# Tuning a minibinder against a DUF2750 domain-containing protein

The starting design is a 90-residue minibinder with two helices and two strands, placed against a DUF2750 domain-containing protein from Gammaproteobacteria. Every structure here is a model, and each call on whether binding rises, falls or holds comes from computation, with nothing measured.

Target sequence: MDMTDFSSLDPAMQGFLQEAVENGTVYALQDDEGWALTESTEDPDVMVLPLWSSVEGADAAATGEWSIYSSTAIALDELLEDWLPGLQQDGLRVGVNWDAALDGVELPPLELQADLEAVIVAADESGLWDDDDESDGASP

Starting binder: SKRREIVEKLLELAKKLEKKFQKEIDNAKTEEELREVIQKVRKEAKKELRKVIKKNKGEGPFYYLEMVFEVELENGEERTVREGIYLKNQ

Structure prediction before any mutation:
């Protein structure tokens, strides 16, 4: 995804990508029975795991029937390396920065992974956090 | 592979639990009765899923168990109830 594509994204998605990369953290909701899931509005046979880029966003969604859940931080590296591949393999989708009514964008986990990686690359090219001296070959 | 064996075990477990609770699901006629049966289903599923996790220590970070029930309530409403449990390997 290039920066022209980024600016055309839903604003909540833009905010998610920017904040997740800036802060290195996202949030999901969990309780003692596991992680909060809900049915996809696009395909009722598919479950969605919602993610937020801020604790405030996740906490705002933990109301009503979801008041039993607590926001839990997930490191961005863990999200990219473990969560998104696992969710894809298990046939789940992810939601991003849903509002308190649980409305918002949902998408395949590996699509979110690609979007996050593109923003990380863009941030590296701008020199915000990292030294571009390190070169590495692509690993298989 | 071990991963594929685990997925197959979880699919078999889901079908076993669906069969085990089928009569109670069929007898649930109100939202409240359905909720009570689903609580029993989830409690049993979580217990069985933990056994699978214990036996497969070190395989993948997550376990997903999904059960599907077809329900008819007293008002004639027909509903597909999808219950998913997603646990992290500990």

On the binder's second strand, Y86 makes a backbone hydrogen bond with target W35, packs against target L49, L87, D90 and L92, and hydrogen-bonds to D90. On either side, R82 and K88 form salt bridges with target D45 and E78. The first strand sets F62 against target W83 and Y64 against target L37, D90 and L92. From the helices, R3 reaches target Q89 and D90, and K46 rests on target E33.

Each mutant is made from the incumbent, the best design so far, and compared with it. Replacements are always in the binder.

## The helices and the second strand

If R50Q/I85P is tested, it should come out behind the incumbent. R50, on the second helix, only grazes target D32, and I85 has no steady contact. The mutant has no reliable docked pose. Proline may distort the strand right beside Y86, though the lost positive charge could matter too.

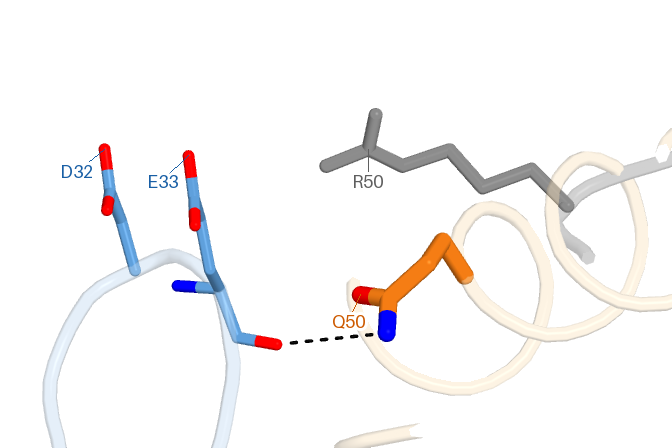
R50Q near target D32 and E33, with the old side chain gray, the new one orange and target residues blue. Throughout, dashed lines are the polar contacts of just the one model drawn; the discussion ignores those that don't recur across predictions.

R3Y/K88R is likely a setback. R3 hydrogen-bonds to target Q89 and pairs with D90, while K88 pairs with target E78. Tyrosine gives up a charge, and arginine keeps one in a different shape. The model cannot place the mutant with confidence, and either replacement could be responsible.

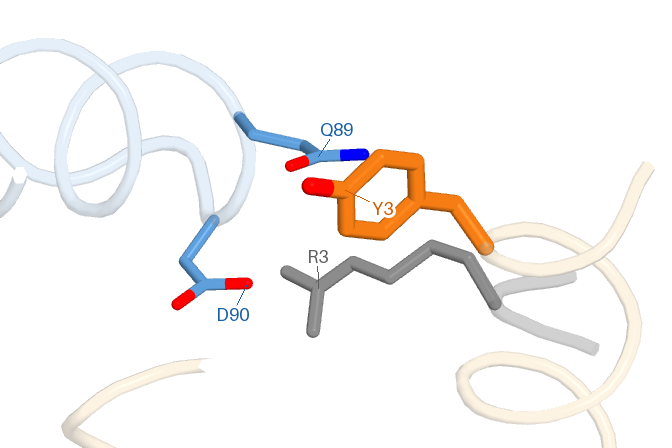
R3Y laid onto the earlier design's pose, with target Q89 and D90.

R42S/G84L is predicted to weaken binding. R42, on the second helix, has no steady contact, and G84, on the second strand, just brushes target L37. No convincing complex forms. A leucine may be hard to fit where glycine sits so close to the target.

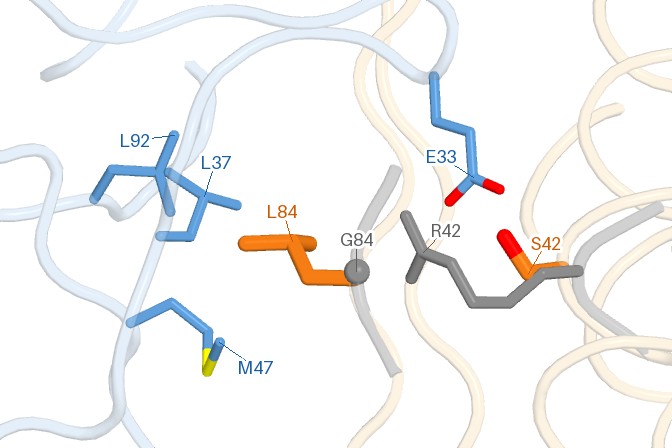
G84L and R42S laid onto the earlier design's pose, with target E33, L37, M47 and L92.

If Q39R/K46A is made, binding is likely to be better. Both sites are on the second helix. Q39 has no steady contact, whereas R39 lightly touches target E33. A46 packs on E33 as the lysine does, and binder Y86 gains packing on target W35. The shorter side chain may let the helix settle against this acidic loop while arginine supplies charge nearby, but the two effects are not separated. This becomes the incumbent.

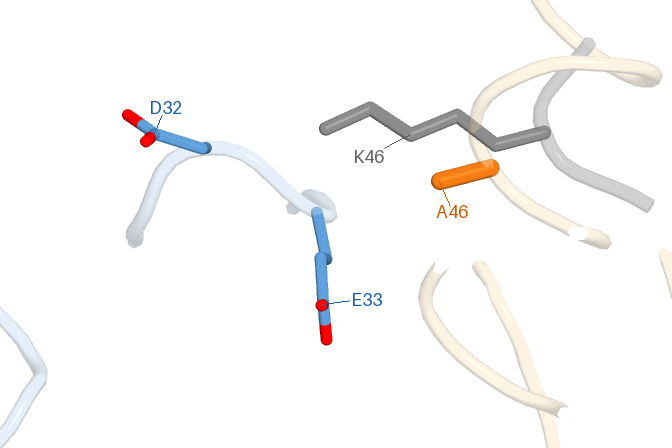
K46A beside target D32 and E33.

## The strands, the leucine patch and its acidic rim

For Y64R/R82L, the predicted strength of binding shrinks. Y64 lies against target L37, D90 and L92, and R82 packs on target D45 and M47 while forming a salt bridge with D45. The mutant's placement is uncertain. It puts a charge by the leucines and a hydrocarbon by the aspartate, both plausible mismatches.

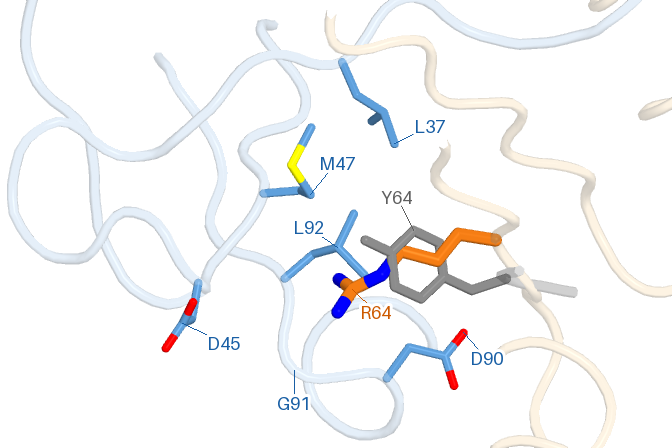
Y64R with target L37, M47, D90 and L92.

Tested against the incumbent, Y86A/L87R should come out far behind. Y86 packs on target W35, L49, L87 and L92, while the binder's own L87 only skims target E33, G34 and W35. No dependable pose remains. Alanine would leave most of the tyrosine's hydrophobic site empty, which is the likelier cause, although the arginine is not tested alone.

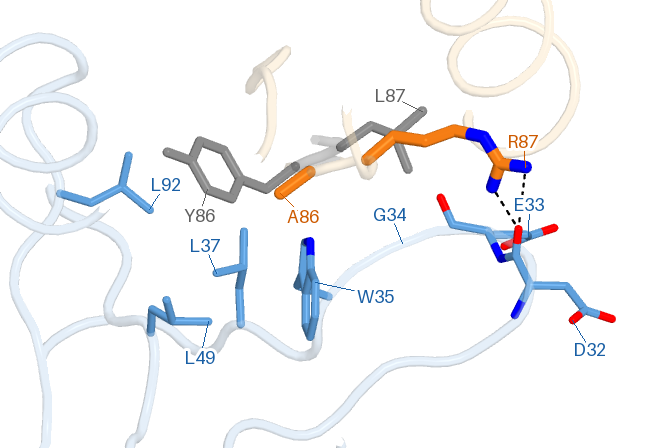
Y86A and L87R with target E33, G34, W35, L49 and L92.

R50N/Y64D is likely a major setback. In this incumbent, R50 hydrogen-bonds to the backbone of target D32, which the shorter asparagine may not reach. Aspartate at 64 would bring a negative charge up to target L37, L92 and the like-charged D90. These are inferences from the old contacts, since the mutant does not dock convincingly.

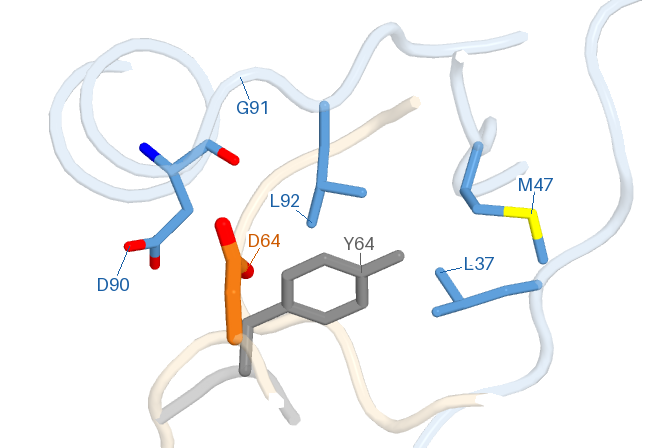
Y64D laid onto the earlier design's pose, with target L37, D90 and L92.

Y86F/L87K is expected to weaken binding. Phenylalanine keeps the ring that packs among target W35 and the leucines but drops the hydroxyl. Lysine replaces a residue with only glancing contact along target E33 to W35. The pose becomes unreliable, so either the hydroxyl matters or binder position 87 dislikes a positive charge, or both.

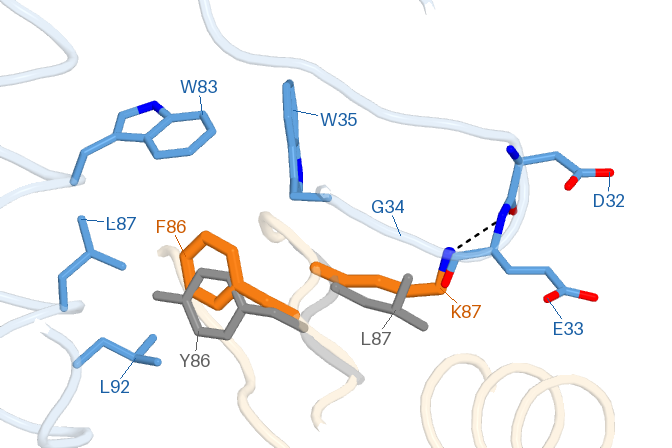
Y86F and L87K with target E33, G34, W35, L87 and L92.

If R3M/R82Y is made, binding is likely to be poorer. This removes two salt bridges, R3 to target D90 and R82 to target D45, and the model finds no arrangement it trusts. Neither neutral side chain can offset an acidic partner, though the cost of each is unknown.

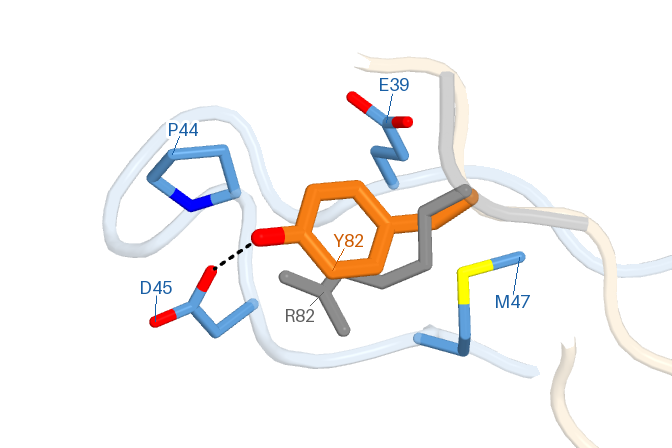
R82Y with target E39, P44, D45 and M47.

## Around target D82, D90 and W35

For R3Y/P61L, the predicted strength of binding grows. Y3 trades the salt bridge for a hydrogen bond to target D90, packs on target Q89 and hydrogen-bonds to its backbone. In the loop before the first strand, L61 packs on target D82, which proline hardly reaches. Both replacements carry forward. Since R3Y also appears in the weaker R3Y/K88R, suspicion there shifts toward K88R, although the backgrounds differ.

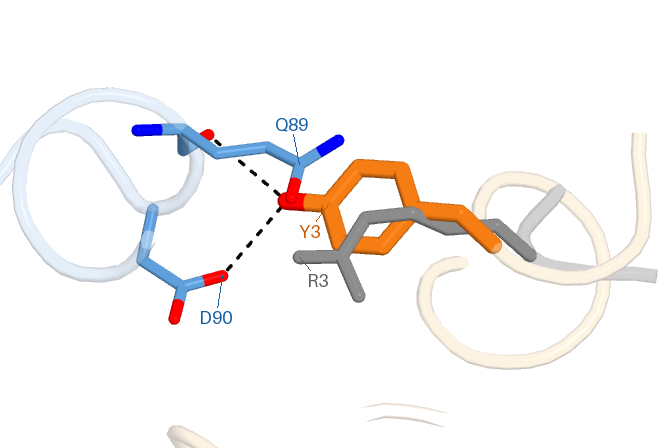
R3Y beside target Q89 and D90.

If A46K/Y86W is tested, it should trail the incumbent by a wide margin. A46 rests on target E33, and Y86 now contacts target W35, L37, L49, L87 and L92. The mutant cannot be docked with any certainty. Tryptophan may be too large for that site, but the returning lysine could also contribute.

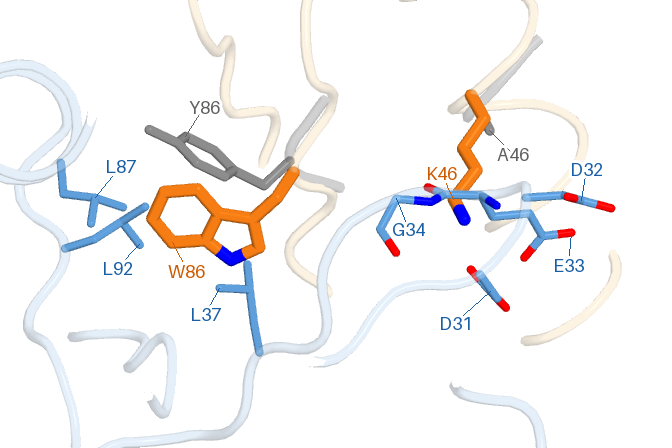
Y86W and A46K laid onto the earlier design's pose, with target E33, L37, L87 and L92.

R35H/Y86M is likely a step backward. R35, on the second helix, has a salt bridge with target E65, while H35 makes no steady contact. M86 keeps the backbone hydrogen bond to target W35 and most of the packing, but loses target L92. Methionine thus seems a partial stand-in for the ring, and either loss could explain the drop.

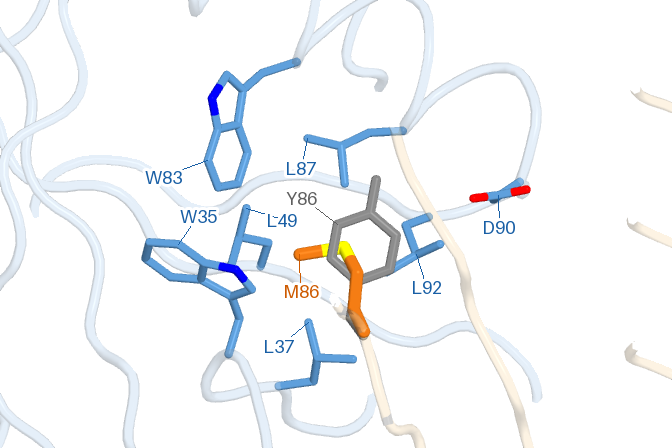
Y86M with target W35, L37, L49, L87 and L92.

Y3N/K88I is predicted to weaken binding sharply. Asparagine is probably too short to reproduce the contacts of Y3 with target Q89 and D90, and isoleucine cannot form the salt bridge of K88 with target E78. The mutant has no well-defined position on the target.

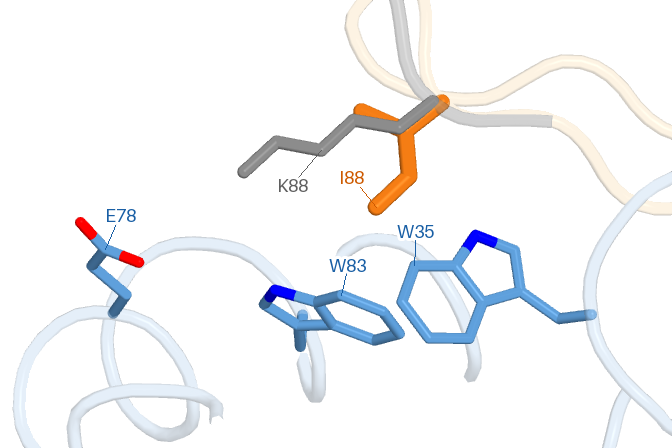
K88I with target W35, E78 and W83.

If Y3R/K88I is made, binding is likely to be much poorer. Here there is a pose to inspect. R3 pairs with target D90 but loses the Q89 contacts, and I88 packs on target W35 and W83 in place of the E78 salt bridge. The added hydrophobic contact evidently does not cover the combined losses. Both K88I mutants also remove Y3, so the blame cannot be divided.

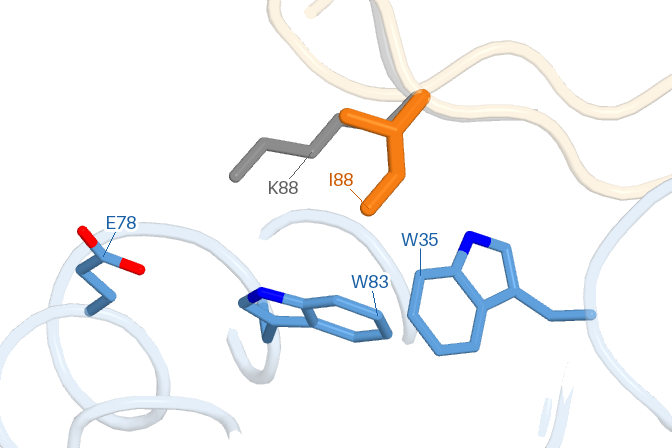
K88I, here paired with Y3R, beside target W35, E78 and W83.

## The binder's loop, first strand and helices

For L61E/G84L, the predicted strength of binding shrinks considerably. L61 packs on target D82, which would be expected to repel a glutamate. G84 sits just within reach of target L37 and M47, where leucine may crowd the interface. As with the earlier G84L mutant, no trustworthy pose emerges.

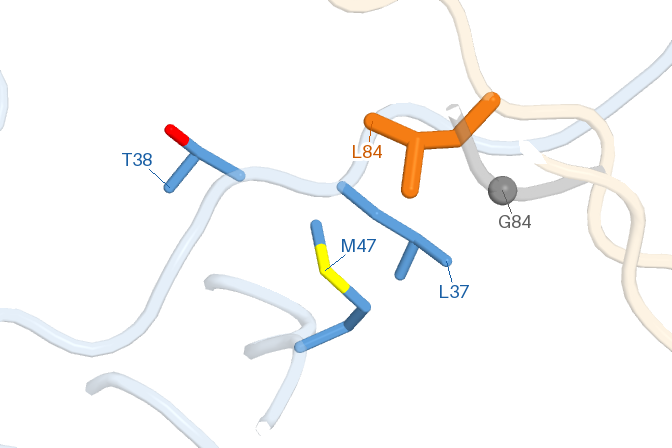
G84L with target L37, T38 and M47.

If G60I/E70P is tested, it should come out far ahead of the incumbent. Neither loop position 60 nor first-strand position 70 has steady target contact before or after, and binder Y86 actually loses its packing on target L37. The contacts do not explain this gain. Restricting the binder's backbone is one guess, as is removing a negative charge opposite an acidic target. The pair becomes part of the incumbent.

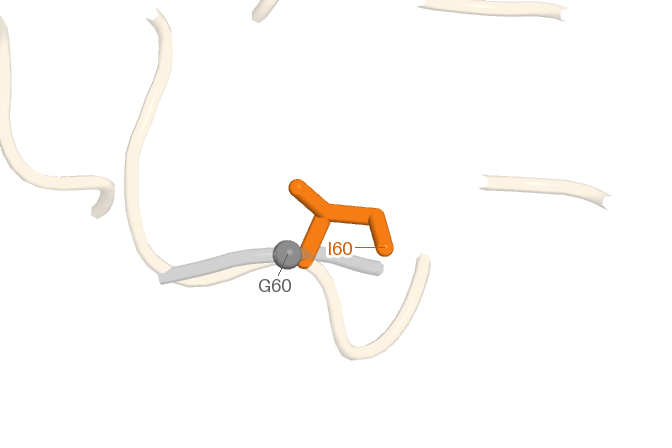
G60I, with no target residue close enough to be drawn.

Y3R/A46K is likely a large setback. R3 still packs on and hydrogen-bonds to target Q89, and it forms a salt bridge with D90. K46 packs on target E33, as alanine does. Nothing obvious is lost, so the contacts leave the drop unexplained. It does support keeping Y3 and A46 together, without showing which matters more.

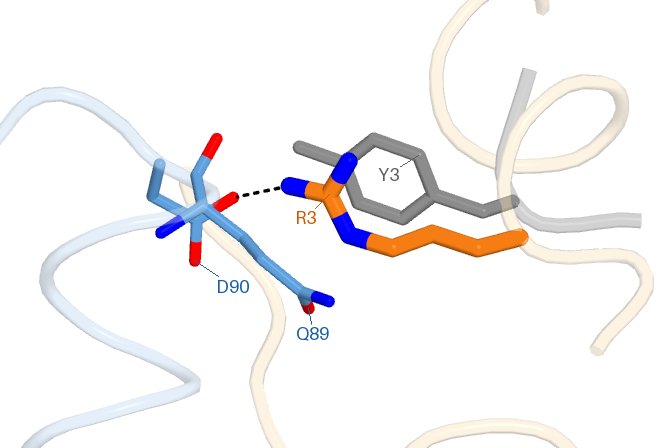
Y3R beside target Q89 and D90.

E12K/Y64L is predicted to strengthen binding. Position 12, on the first helix, has no steady contact with either side chain. L64 keeps only target L92 of the tyrosine's three partners, but its neighbors gain: binder F62 packs on target G86, and binder Y86 recovers target L37 and hydrogen-bonds to D90. A smaller hydrophobic residue may let them seat better, and K12 may help through overall charge. Both are kept.

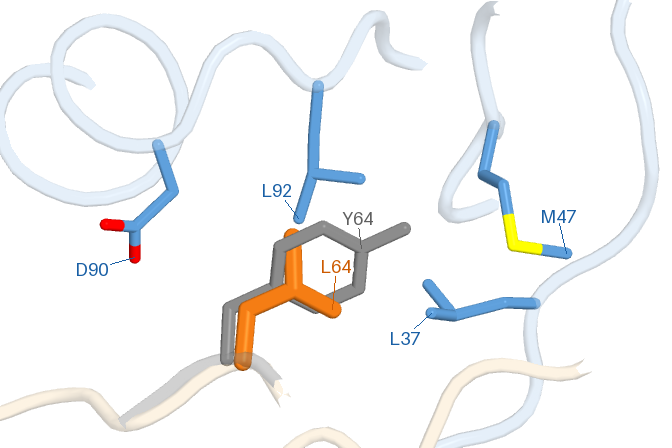
Y64L with target L37, M47, D90 and L92.

## What the target wants

The best design overall carries R3Y/E12K/Q39R/K46A/G60I/P61L/Y64L/E70P. It has a confidently modelled interface and is predicted to bind far better than the start.

Final binder: SKYREIVEKLLKLAKKLEKKFQKEIDNAKTEEELREVIRKVRKEAAKELRKVIKKNKGEILFYLLEMVFPVELENGEERTVREGIYLKNQ

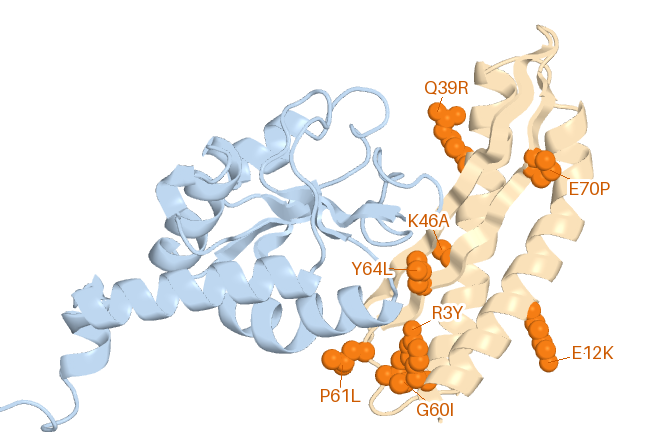
The final complex, with the target pale blue, the binder pale orange and side chains that differ from the start as orange spheres.

The predictions favor a hydrophobic center built on binder Y86, with its backbone bonded to target W35, its ring among target L37, L49, L87 and L92, and a hydrogen bond to D90. Mutants with alanine, phenylalanine, tryptophan or methionine there all fall behind. Nearby, the favored design has L61 on target D82, F62 on target W83 and G86, and L64 on target L92.

Around that center, the models favor positive side chains facing the target's acids: binder R35 with E65, R42 with E33, R82 with D45 and K88 with E78, plus R50 on the backbone of D32. Positive charge is not preferred everywhere, since tyrosine at 3 and alanine at 46 together beat arginine and lysine. I60 and P70 are worth keeping as a pair despite making no steady contact.

Every replacement comes with a partner, so the cautions for single positions are inferences. The predictions argue against an acid at binder position 61, either charge at 64, bulk at 84, proline at 85, a positive charge at 87, and giving up R82 or K88.